# Side-Chain Changes in an Antibody Against an EthD Family Reductase

A phenylalanine on one strand of the target sits near an aspartate and a group of nonpolar helix residues, so an antibody binding there meets both oily surface and charge. The target is an EthD family reductase from unclassified Halobacteriales, possibly a single domain of it. Every structure here, and every gain, loss or lack of change in affinity, was computed rather than measured.

Target sequence: MIKAVFHLDRKEGTDQSEFERYWQEDHAPIASEGVPGLLKYTISFPADVESAPFDGMAQLYFEDEAAAEEGLASEAMEEAVADVPNFADPDSVVDVVVEEHVQVDRT

Starting antibody Fv: VH: QVQLVQSGAEVKKPGASVKVSCKASGYTFTSYNISWVRQAPGQGLEWMGWINPKSGRTNYAQKLQGRVTMTTDTSTSTAYMELRSLRSDDTAVYYCARFHQFKATGLDLWGRGTLVTVSS VL: DIQMTQSPSSVSASVGDRVTITCRASQGVKHLLAWYQQKPGKAPKLLIYAIDWLKSGVPSRFSGSGSGTDFTLTISSLQPEDFATYYCQQHRPGSQTFGGGTKVEIK

Predicted starting complex, target first:
């Protein structure tokens, strides 16, 4: 399983609750509805924002590297990137594509 | 030092080709796309296309489709732009610049430019 | 391609003046709009990204605004070092087109 992992910081002067609301309600549907090959999309927020190195994180799941490359190059992903400045600092974006190795799953 | 270092000035005849290089240093070359932008004397900036060094994927300006080829060599962190069938109106300074696919920060680092003169 | 119409083509102003440069896109560009400064014989440099985000190290007298298709670069109090040509750029998926440029001349 391949993941594209993003973390980013909210727009200065924006409270965390509005940042979280916008991401989940207005931003996330762009990718969740339109990115080809997307298997799972999670958004995570720090339990303690003051001590965290970022304000929010996204994980986009794909079957393999080829699927991730196609999905991340899609028009929907480009529209998602274009929407980021509405709620977050575009320069704060950190991204990495990782291979996930599950050690345990008791969900 | 985060920089893009371009090859030197060139003089060409109409009908020839030119290949300009752009060497990146001080950052992870494959994390950014390379855009090529040219500027004719006394004129504005004209986007030519971009290349993703990791995938090799390219996107060319419609006006230049069929005459331009962009490549990279990741082992030397170098991007290349080749323009074929040169005309006198291809005389310009050719810039390379980087942008990040996911940051929406535009062209945040530029080379100093390469003058290409096309004259008979 | 998205056409970018920039005005005025030139402006002559005094030190301390407020200078406003406008840019209109032929269709919506979301937040994928940047402003560049270019001095004679030099490469352009990024001033503002994502409509209104100041690049690190750019003086606070520069600001950006706008939405949809209409965008503005403002210099609140012109300084001698601001003599340059300014370009807007859209970088939506598929192309990166520039406005025609605005030459700012010190009167």
């Amino acid at each position: 399983m391949i993941k594209a992992v993003f973390h980013l910081d909210r727009k200065e002067g924006t409270d965390q609750s509005e940042f979280e609301r916008y991401w989940q309600e207005d931003h996330a549907p762009i990718a969740s509805e339109g990115v080809p090959g997307l298997l799972k999309y999670t958004i995570s927020f720090p339990a303690d924002v003051e001590s965290a190195p970022f304000d929010g994180m996204a994980q986009l799941y794909f079957e393999d590297e080829a699927a991730a490359e196609e999905g991340l190059a899609s028009e929907a992903m480009e529209e998602a990137v274009a929407d980021v400045p509405n709620f977050a600092d575009p320069d704060s974006v950190v991204d990495v594509v990782v291979e996930e190795h599950v050690q345990v799953d008791r969900t | 030092q985060v920089q893009l270092v371009q090859s030197g000035a060139e003089v060409k005849k109409p009908g020839a080709s030119v290949k300009v290089s752009c060497k990146a240093s001080g950052y992870t070359f494959t994390s950014y796309n390379i855009s090529w932008v040219r500027q004719a004397p006394g004129q504005g900036l004209e986007w030519m296309g971009w290349i993703n060094p990791k995938s090799g994927r390219t996107n060319y300006a419609q006006k230049l489709q069929g005459r331009v080829t962009m490549t990279t060599d990741t082992s030397t962190s170098t991007a290349y732009m080749e323009l074929r069938s040169l005309r006198s109106d291809d005389t310009a300074v050719y810039y390379c610049a980087r942008f990040h696919q996911f940051k929406a920060t535009g062209l945040d680092l530029w080379g100093r430019g390469t003058l290409v003169t096309v004259s008979s | 391609d998205i056409q970018m119409t920039q005005s005025p083509s030139s402006v002559s102003a005094s030190v301390g003046d407020r200078v406003t440069i406008t840019c209109r896109a032929s269709q919506g560009v979301k937040h994928l709009l940047a402003w560049y400064q270019q001095k004679p014989g030099k490469a352009p440099k990024l001033l503002i990204y994502a409509i209104d985000w100041l690049k690190s190290g750019v003086p606070s007298r520069f600001s950006g605004s706008g939405s949809g298709t209409d965008f503005t670069l403002t210099i609140s109090s012109l300084q001698p070092e601001d003599f340059a040509t300014y370009y807007c750029q859209q970088h939506r998926p598929g192309s990166q087109t520039f406005g025609g440029g605005t030459k700012v001349e010190i009167k």

Residues are numbered sequentially along each chain, not by an antibody numbering scheme. Each candidate was built from the best design so far and compared with it.

## Light-chain Trp53Tyr

Light-chain Trp53, in CDR-L2, lay against target Lys11, Ala88, Asp89 and Pro90. Replacing it with tyrosine left predicted affinity about the same, and tryptophan was kept.

Tyrosine covered much the same patch and formed hydrogen bonds to the backbone of target Pro85 and Ala88. These may have compensated for its smaller ring.

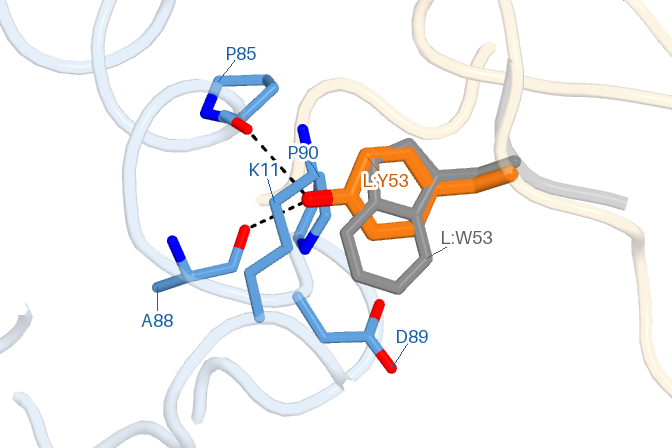
Light-chain Trp53Tyr near target Lys11, Pro85, Ala88, Asp89 and Pro90, with the old side chain gray, the new one orange and target residues blue. Each close-up shows one of several predicted models, with close polar atoms joined by dashes; the text counts only contacts that most of the models share.

## Light-chain His31Asn + Arg92Asn

Light-chain His31, in CDR-L1, touched target Pro85 and hydrogen-bonded to Asn86, while light-chain Arg92, in CDR-L3, only grazed target Glu79. With asparagine at both positions, predicted affinity increased, and both changes were carried forward.

Light-chain Asn31 kept those partners and added a hydrogen bond to the backbone of target Ala82, whereas Asn92 made no lasting contact. A compact amide plausibly suits this polar spot, but neither change was tested alone, so the credit cannot be divided.

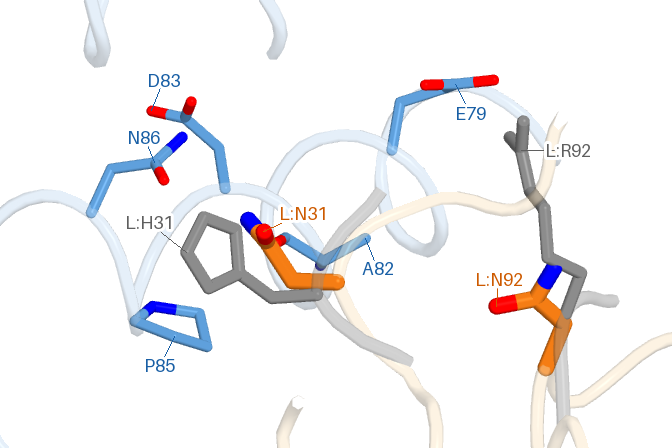
Light-chain His31Asn + Arg92Asn near target Glu79, Ala82, Pro85 and Asn86.

## Heavy-chain Phe102Arg

Heavy-chain Phe102, in CDR-H3, nestled among target Phe6, Leu72, Met77 and Asp95. The arginine candidate was a much poorer predicted binder and was dropped.

Arginine formed a salt bridge with target Asp95 but lost Leu72 and Met77. Neighboring heavy-chain His100 and Gln101 also lost their hydrogen bonds to the target. An ion pair apparently could not replace a ring fitted to this largely nonpolar pocket.

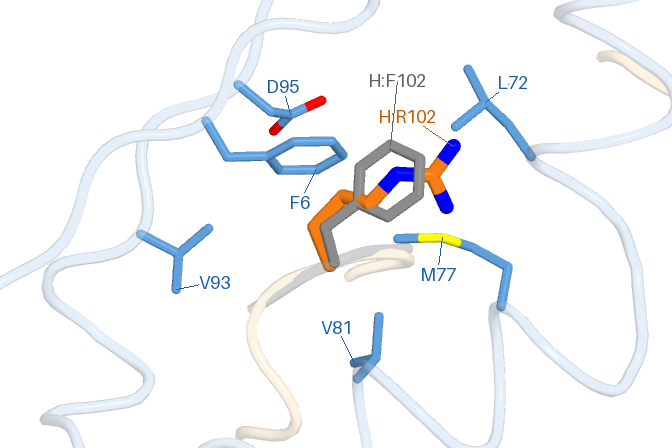
Heavy-chain Phe102Arg near target Phe6, Leu72, Met77 and Asp95.

## Light-chain Asn31Leu + Gly94Lys

Light-chain Asn31 hydrogen-bonded to target Ala82 and Asn86, and light-chain Gly94, in CDR-L3, skimmed target Glu78. Substituting leucine and lysine was expected to reduce affinity, so neither was kept.

Leucine touched target Pro85 and Asn86, but its side chain cannot form hydrogen bonds. Lysine gained a salt bridge with target Glu75, while heavy-chain His100 and Gln101 lost their hydrogen bonds. Either change could have caused the decline.

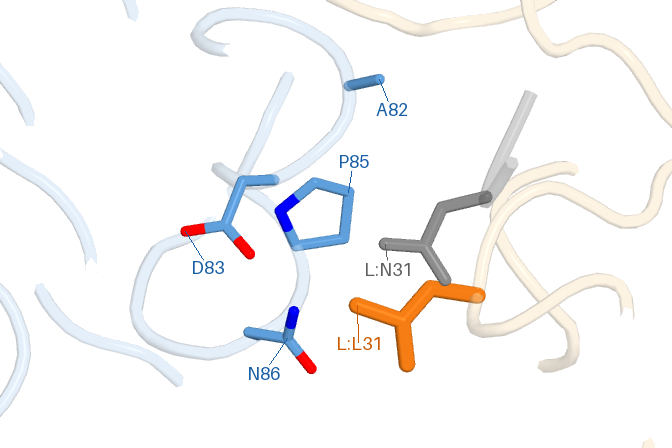
Light-chain Asn31Leu near target Ala82, Pro85 and Asn86.

## Heavy-chain Lys103Phe

Heavy-chain Lys103, in CDR-H3, rested on target Val93. With phenylalanine there, the antibody was far less likely to bind, by the model, and lysine stayed.

The complex could not be placed reliably, so no new contacts can be described. A rigid, nonpolar ring may be a poor substitute for a flexible chain with a charged tip.

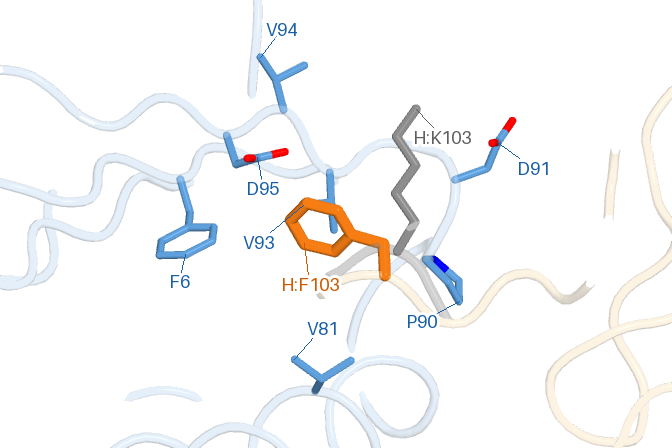
Heavy-chain Lys103Phe laid onto the earlier design's pose, near target Pro90, Asp91, Val93 and Asp95.

## Light-chain Lys30Gly

In the best design so far, light-chain Lys30 in CDR-L1 touched target Ala82 and formed a salt bridge with Glu79. Predicted affinity decreased with glycine, which was rejected.

Glycine made no stable contact, and adjacent light-chain Asn31 lost its hydrogen bond to target Ala82. The lysine probably helped seat this loop against the acidic helix.

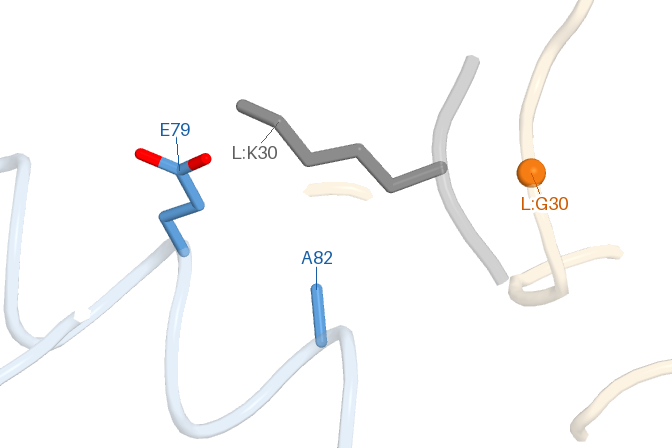
Light-chain Lys30Gly near target Glu79 and Ala82.

## Heavy-chain His100Lys + light-chain Asn31Asp

Heavy-chain His100, in CDR-H3, hydrogen-bonded to target Asp95, and light-chain Asn31 to target Ala82 and Asn86. Changing them to lysine and aspartate decreased predicted affinity sharply, and the pair was discarded.

Heavy-chain Lys100 made a salt bridge with target Asp95, but light-chain Asp31 scarcely reached its former partners. Aspartate cannot donate a side-chain hydrogen bond to a backbone carbonyl, and it brings negative charge to an acidic surface. That may explain the loss, although the lysine could share the blame.

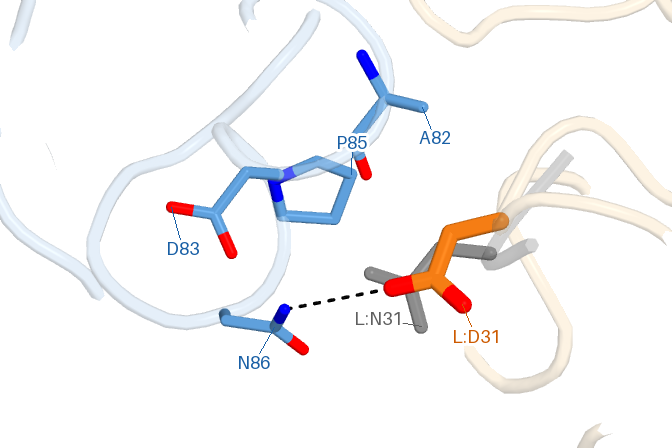
Light-chain Asn31Asp near target Ala82, Asp83, Pro85 and Asn86.

## Light-chain Trp53Met

Methionine was tried in place of light-chain Trp53, whose ring spanned target Lys11, Ala88, Asp89 and Pro90. The result was a far poorer predicted binder, so tryptophan remained.

Methionine only brushed target Asp89 and Pro90. Since tyrosine had been tolerated, this patch seems to need a broad aromatic face and not merely a hydrophobic side chain.

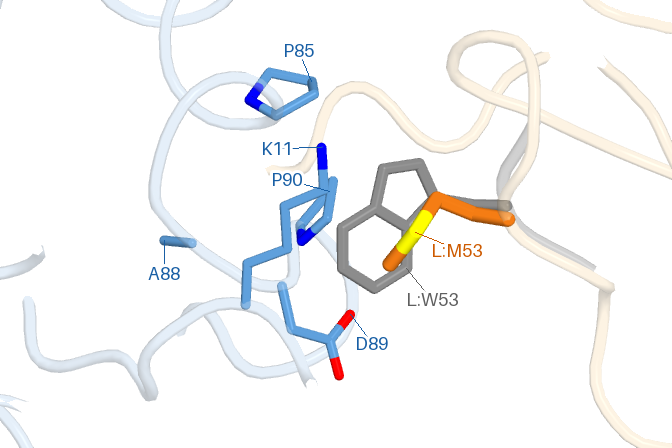
Light-chain Trp53Met near target Lys11, Ala88, Asp89 and Pro90.

## Heavy-chain Lys103Leu

This candidate put leucine in place of heavy-chain Lys103, which lay against target Val93. The change was expected to reduce affinity greatly and was not adopted.

No dependable binding pose emerged. Leucine might seem a natural partner for valine, but this result and that for phenylalanine suggest that the position needs a polar end.

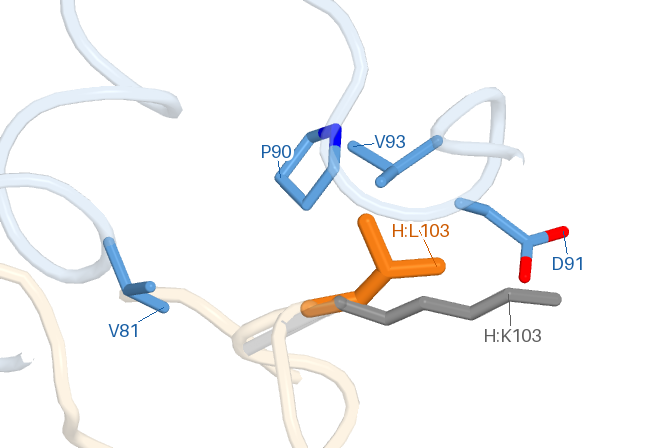
Heavy-chain Lys103Leu laid onto the earlier design's pose, near target Val81, Pro90, Asp91 and Val93.

## Light-chain Gly94Ile

Light-chain Gly94, in only marginal contact with target Glu78, became isoleucine. The model made this candidate less likely to bind, and glycine was retained.

Isoleucine found no consistent partner, and contacts elsewhere were gained, so the contacts do not explain the decline. CDR-L3 may rely on glycine's backbone freedom, which the earlier lysine also removed.

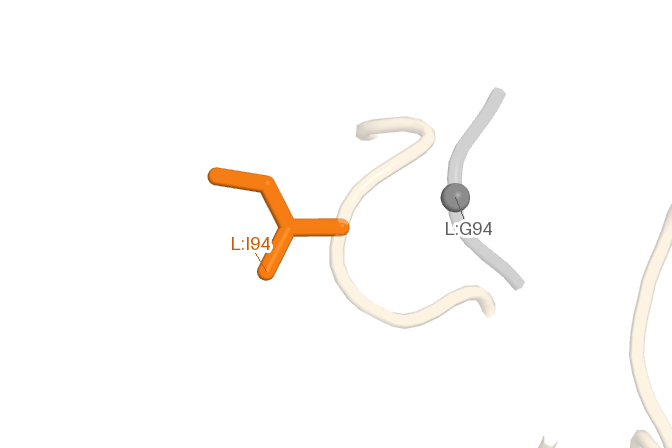
Light-chain Gly94Ile, with no target residue close enough to be drawn.

## Heavy-chain Leu107Phe

Heavy-chain Leu107, near the end of CDR-H3, had no regular contact with the target. Phenylalanine in its place was expected to enhance affinity, and the candidate became the best design so far.

The new ring did not engage the target either. However, heavy-chain Phe102 regained a contact with target Val81 that had disappeared when the two asparagines came in, while heavy-chain Arg57 lost one with target Ala73. The larger residue may have supported CDR-H3 from behind.

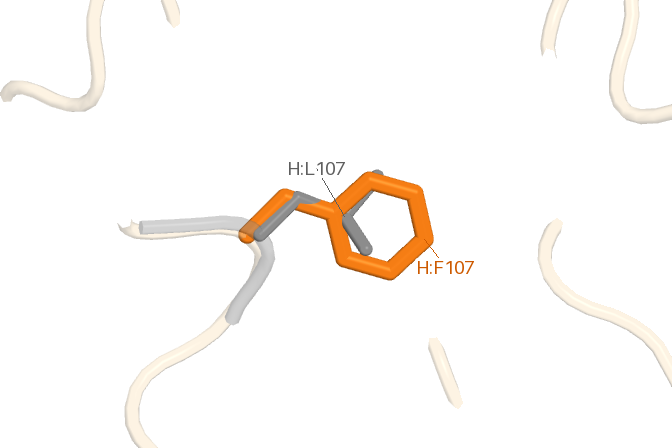
Heavy-chain Leu107Phe, with no target residue near enough to be shown.

## Heavy-chain Lys103Trp

Tryptophan next replaced heavy-chain Lys103 at its contact with target Val93. Predicted affinity fell steeply, and the change was set aside.

The model again failed to settle on a pose. Like phenylalanine and leucine, tryptophan is largely nonpolar, and its bulk may have added to the mismatch.

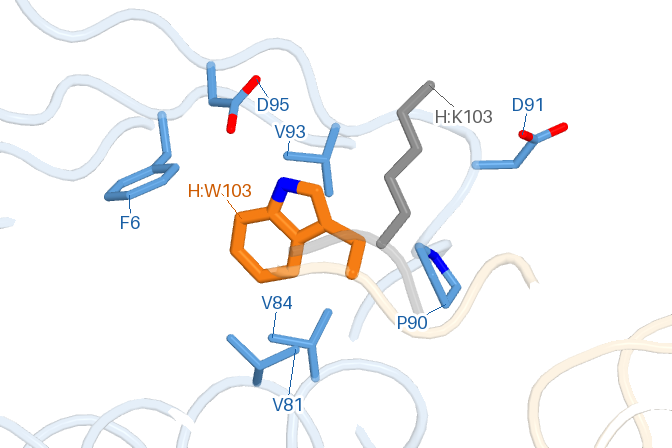
Heavy-chain Lys103Trp laid onto the earlier design's pose, near target Phe6, Val81, Asp91 and Val93.

## Heavy-chain Thr105Ile

Heavy-chain Thr105, in CDR-H3, sat against target Pro90 and Asp91. Isoleucine made about as good a predicted binder, so threonine was left in place.

Isoleucine touched the same residues. Both side chains branch close to the backbone, which suggests that shape mattered more here than threonine's hydroxyl.

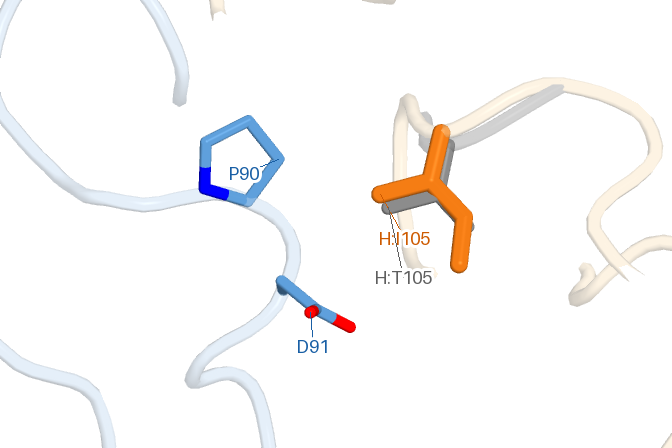
Heavy-chain Thr105Ile near target Pro90 and Asp91.

## Light-chain Leu32Met

Light-chain Leu32, in CDR-L1, touched target Ala82. Exchanging it for methionine had no clear effect on predicted affinity, and leucine stayed.

Methionine preserved the contact. Either medium-sized nonpolar side chain appears able to cover the small alanine.

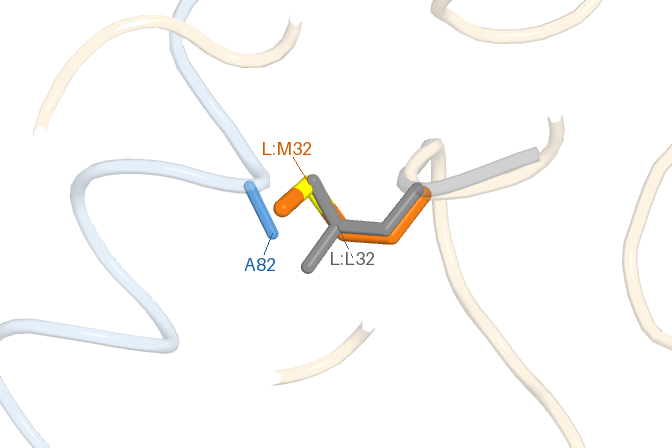
Light-chain Leu32Met near target Ala82.

## Heavy-chain Phe102Tyr + light-chain Tyr49Leu

Heavy-chain Phe102 contacted target Phe6, Leu72, Met77, Val81 and Asp95, while light-chain Tyr49, a framework residue, leaned on target Pro90. With tyrosine and leucine respectively, the antibody was much less likely to bind, by the model. Neither change was kept.

The predicted pose was too uncertain to interpret. The added hydroxyl may have crowded the pocket, or the light chain may have missed its ring against the proline, and this candidate cannot separate the two.

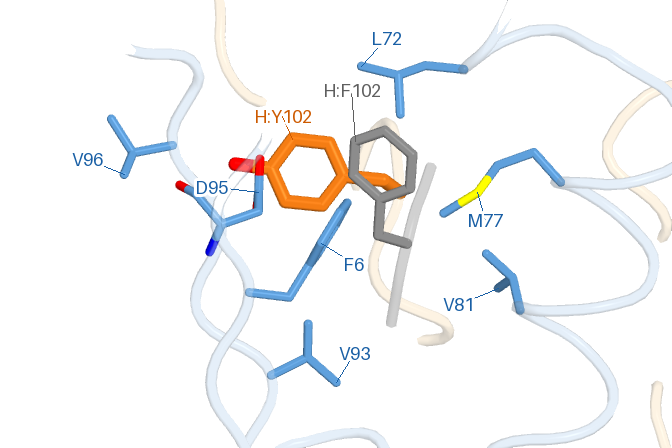
Heavy-chain Phe102Tyr laid onto the earlier design's pose, near target Phe6, Leu72, Met77, Val81 and Asp95.

## Heavy-chain Thr105Arg

Arginine was substituted for heavy-chain Thr105, the neighbor of target Pro90 and Asp91. Predicted affinity decreased, and the candidate was passed over.

Arginine formed a salt bridge with target Asp91 but gave up Pro90. Threonine and isoleucine both touched that proline, so close packing there was probably worth more than the charge pair.

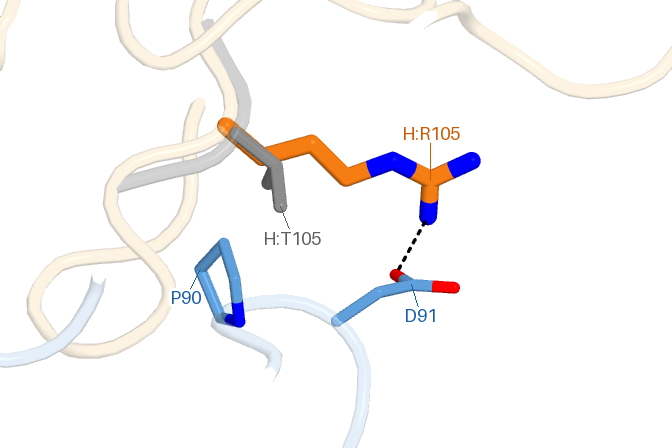
Heavy-chain Thr105Arg near target Pro90 and Asp91.

## Heavy-chain Phe102Ile

Heavy-chain Phe102, in its pocket among target Phe6, Leu72, Met77, Val81 and Asp95, became isoleucine. This was expected to reduce affinity severely, so phenylalanine remained.

No trustworthy pose was found. Isoleucine is hydrophobic too, so the pocket likely also requires the reach and flat shape of the ring.

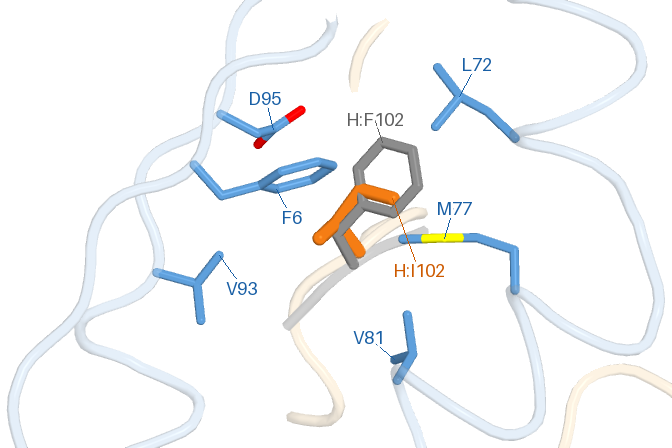
Heavy-chain Phe102Ile laid onto the earlier design's pose, near target Phe6, Leu72, Met77 and Val81.

## Heavy-chain Lys103Gln

Heavy-chain Lys103, which touched target Val93, was changed to glutamine. The candidate was a poorer predicted binder and was not carried forward.

Glutamine touched target Pro90 and hydrogen-bonded to the backbone of Val93, and the loss was smaller than with phenylalanine, leucine or tryptophan. A flexible polar side chain seems to preserve the pose, with lysine perhaps favored for its positive charge near target Asp91 and Asp95.

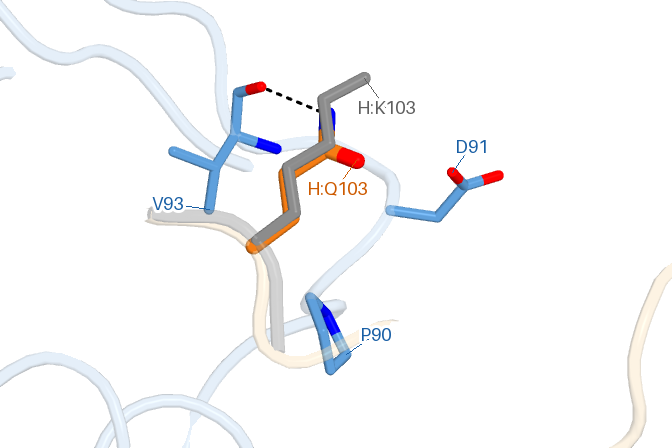
Heavy-chain Lys103Gln near target Pro90, Asp91 and Val93.

## The resulting antibody

The best design overall combined light-chain His31Asn + Arg92Asn with heavy-chain Leu107Phe. It was a far better predicted binder than the starting antibody, and its interface was modelled with confidence.

Final sequence: VH: QVQLVQSGAEVKKPGASVKVSCKASGYTFTSYNISWVRQAPGQGLEWMGWINPKSGRTNYAQKLQGRVTMTTDTSTSTAYMELRSLRSDDTAVYYCARFHQFKATGFDLWGRGTLVTVSS VL: DIQMTQSPSSVSASVGDRVTITCRASQGVKNLLAWYQQKPGKAPKLLIYAIDWLKSGVPSRFSGSGSGTDFTLTISSLQPEDFATYYCQQHNPGSQTFGGGTKVEIK

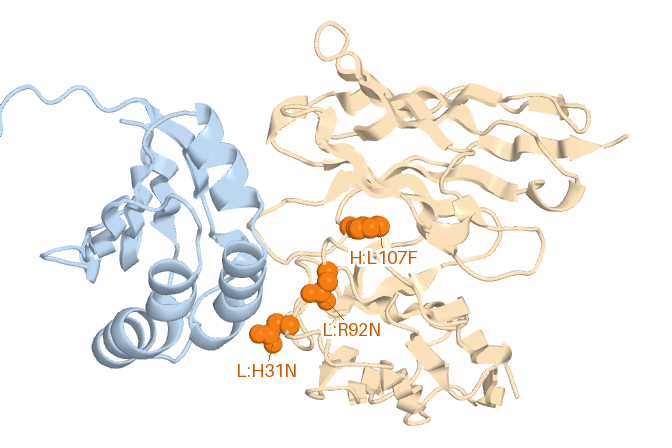
The whole final complex, with the target pale blue, the antibody pale orange and side chains that differ from the start as orange spheres.

## What this target wants from a binder

On the heavy chain, the predictions favored phenylalanine at 102, filling the pocket around target Phe6, Leu72, Met77 and Val81. It was flanked by His100 and Gln101, which hydrogen-bonded to target Asp95 and the Leu72 backbone. They also favored lysine at 103 against target Val93, a short branched residue at 105 against target Pro90, and phenylalanine at 107, away from the interface.

On the light chain, they favored an aromatic ring at 53 over target Lys11 and Ala88 to Pro90, with lysine at 30 and leucine or methionine at 32 beside target Ala82. Glycine was preferred at 94. Asparagine at 31 was favored too, though only ever tested alongside other changes.

The predictions argued against nonpolar residues at heavy-chain 103 and against removing the rings at heavy-chain 102 or light-chain 53. Although the site is acidic, they also disfavored trading close packing for a salt bridge, as arginine did at heavy-chain 102 and 105.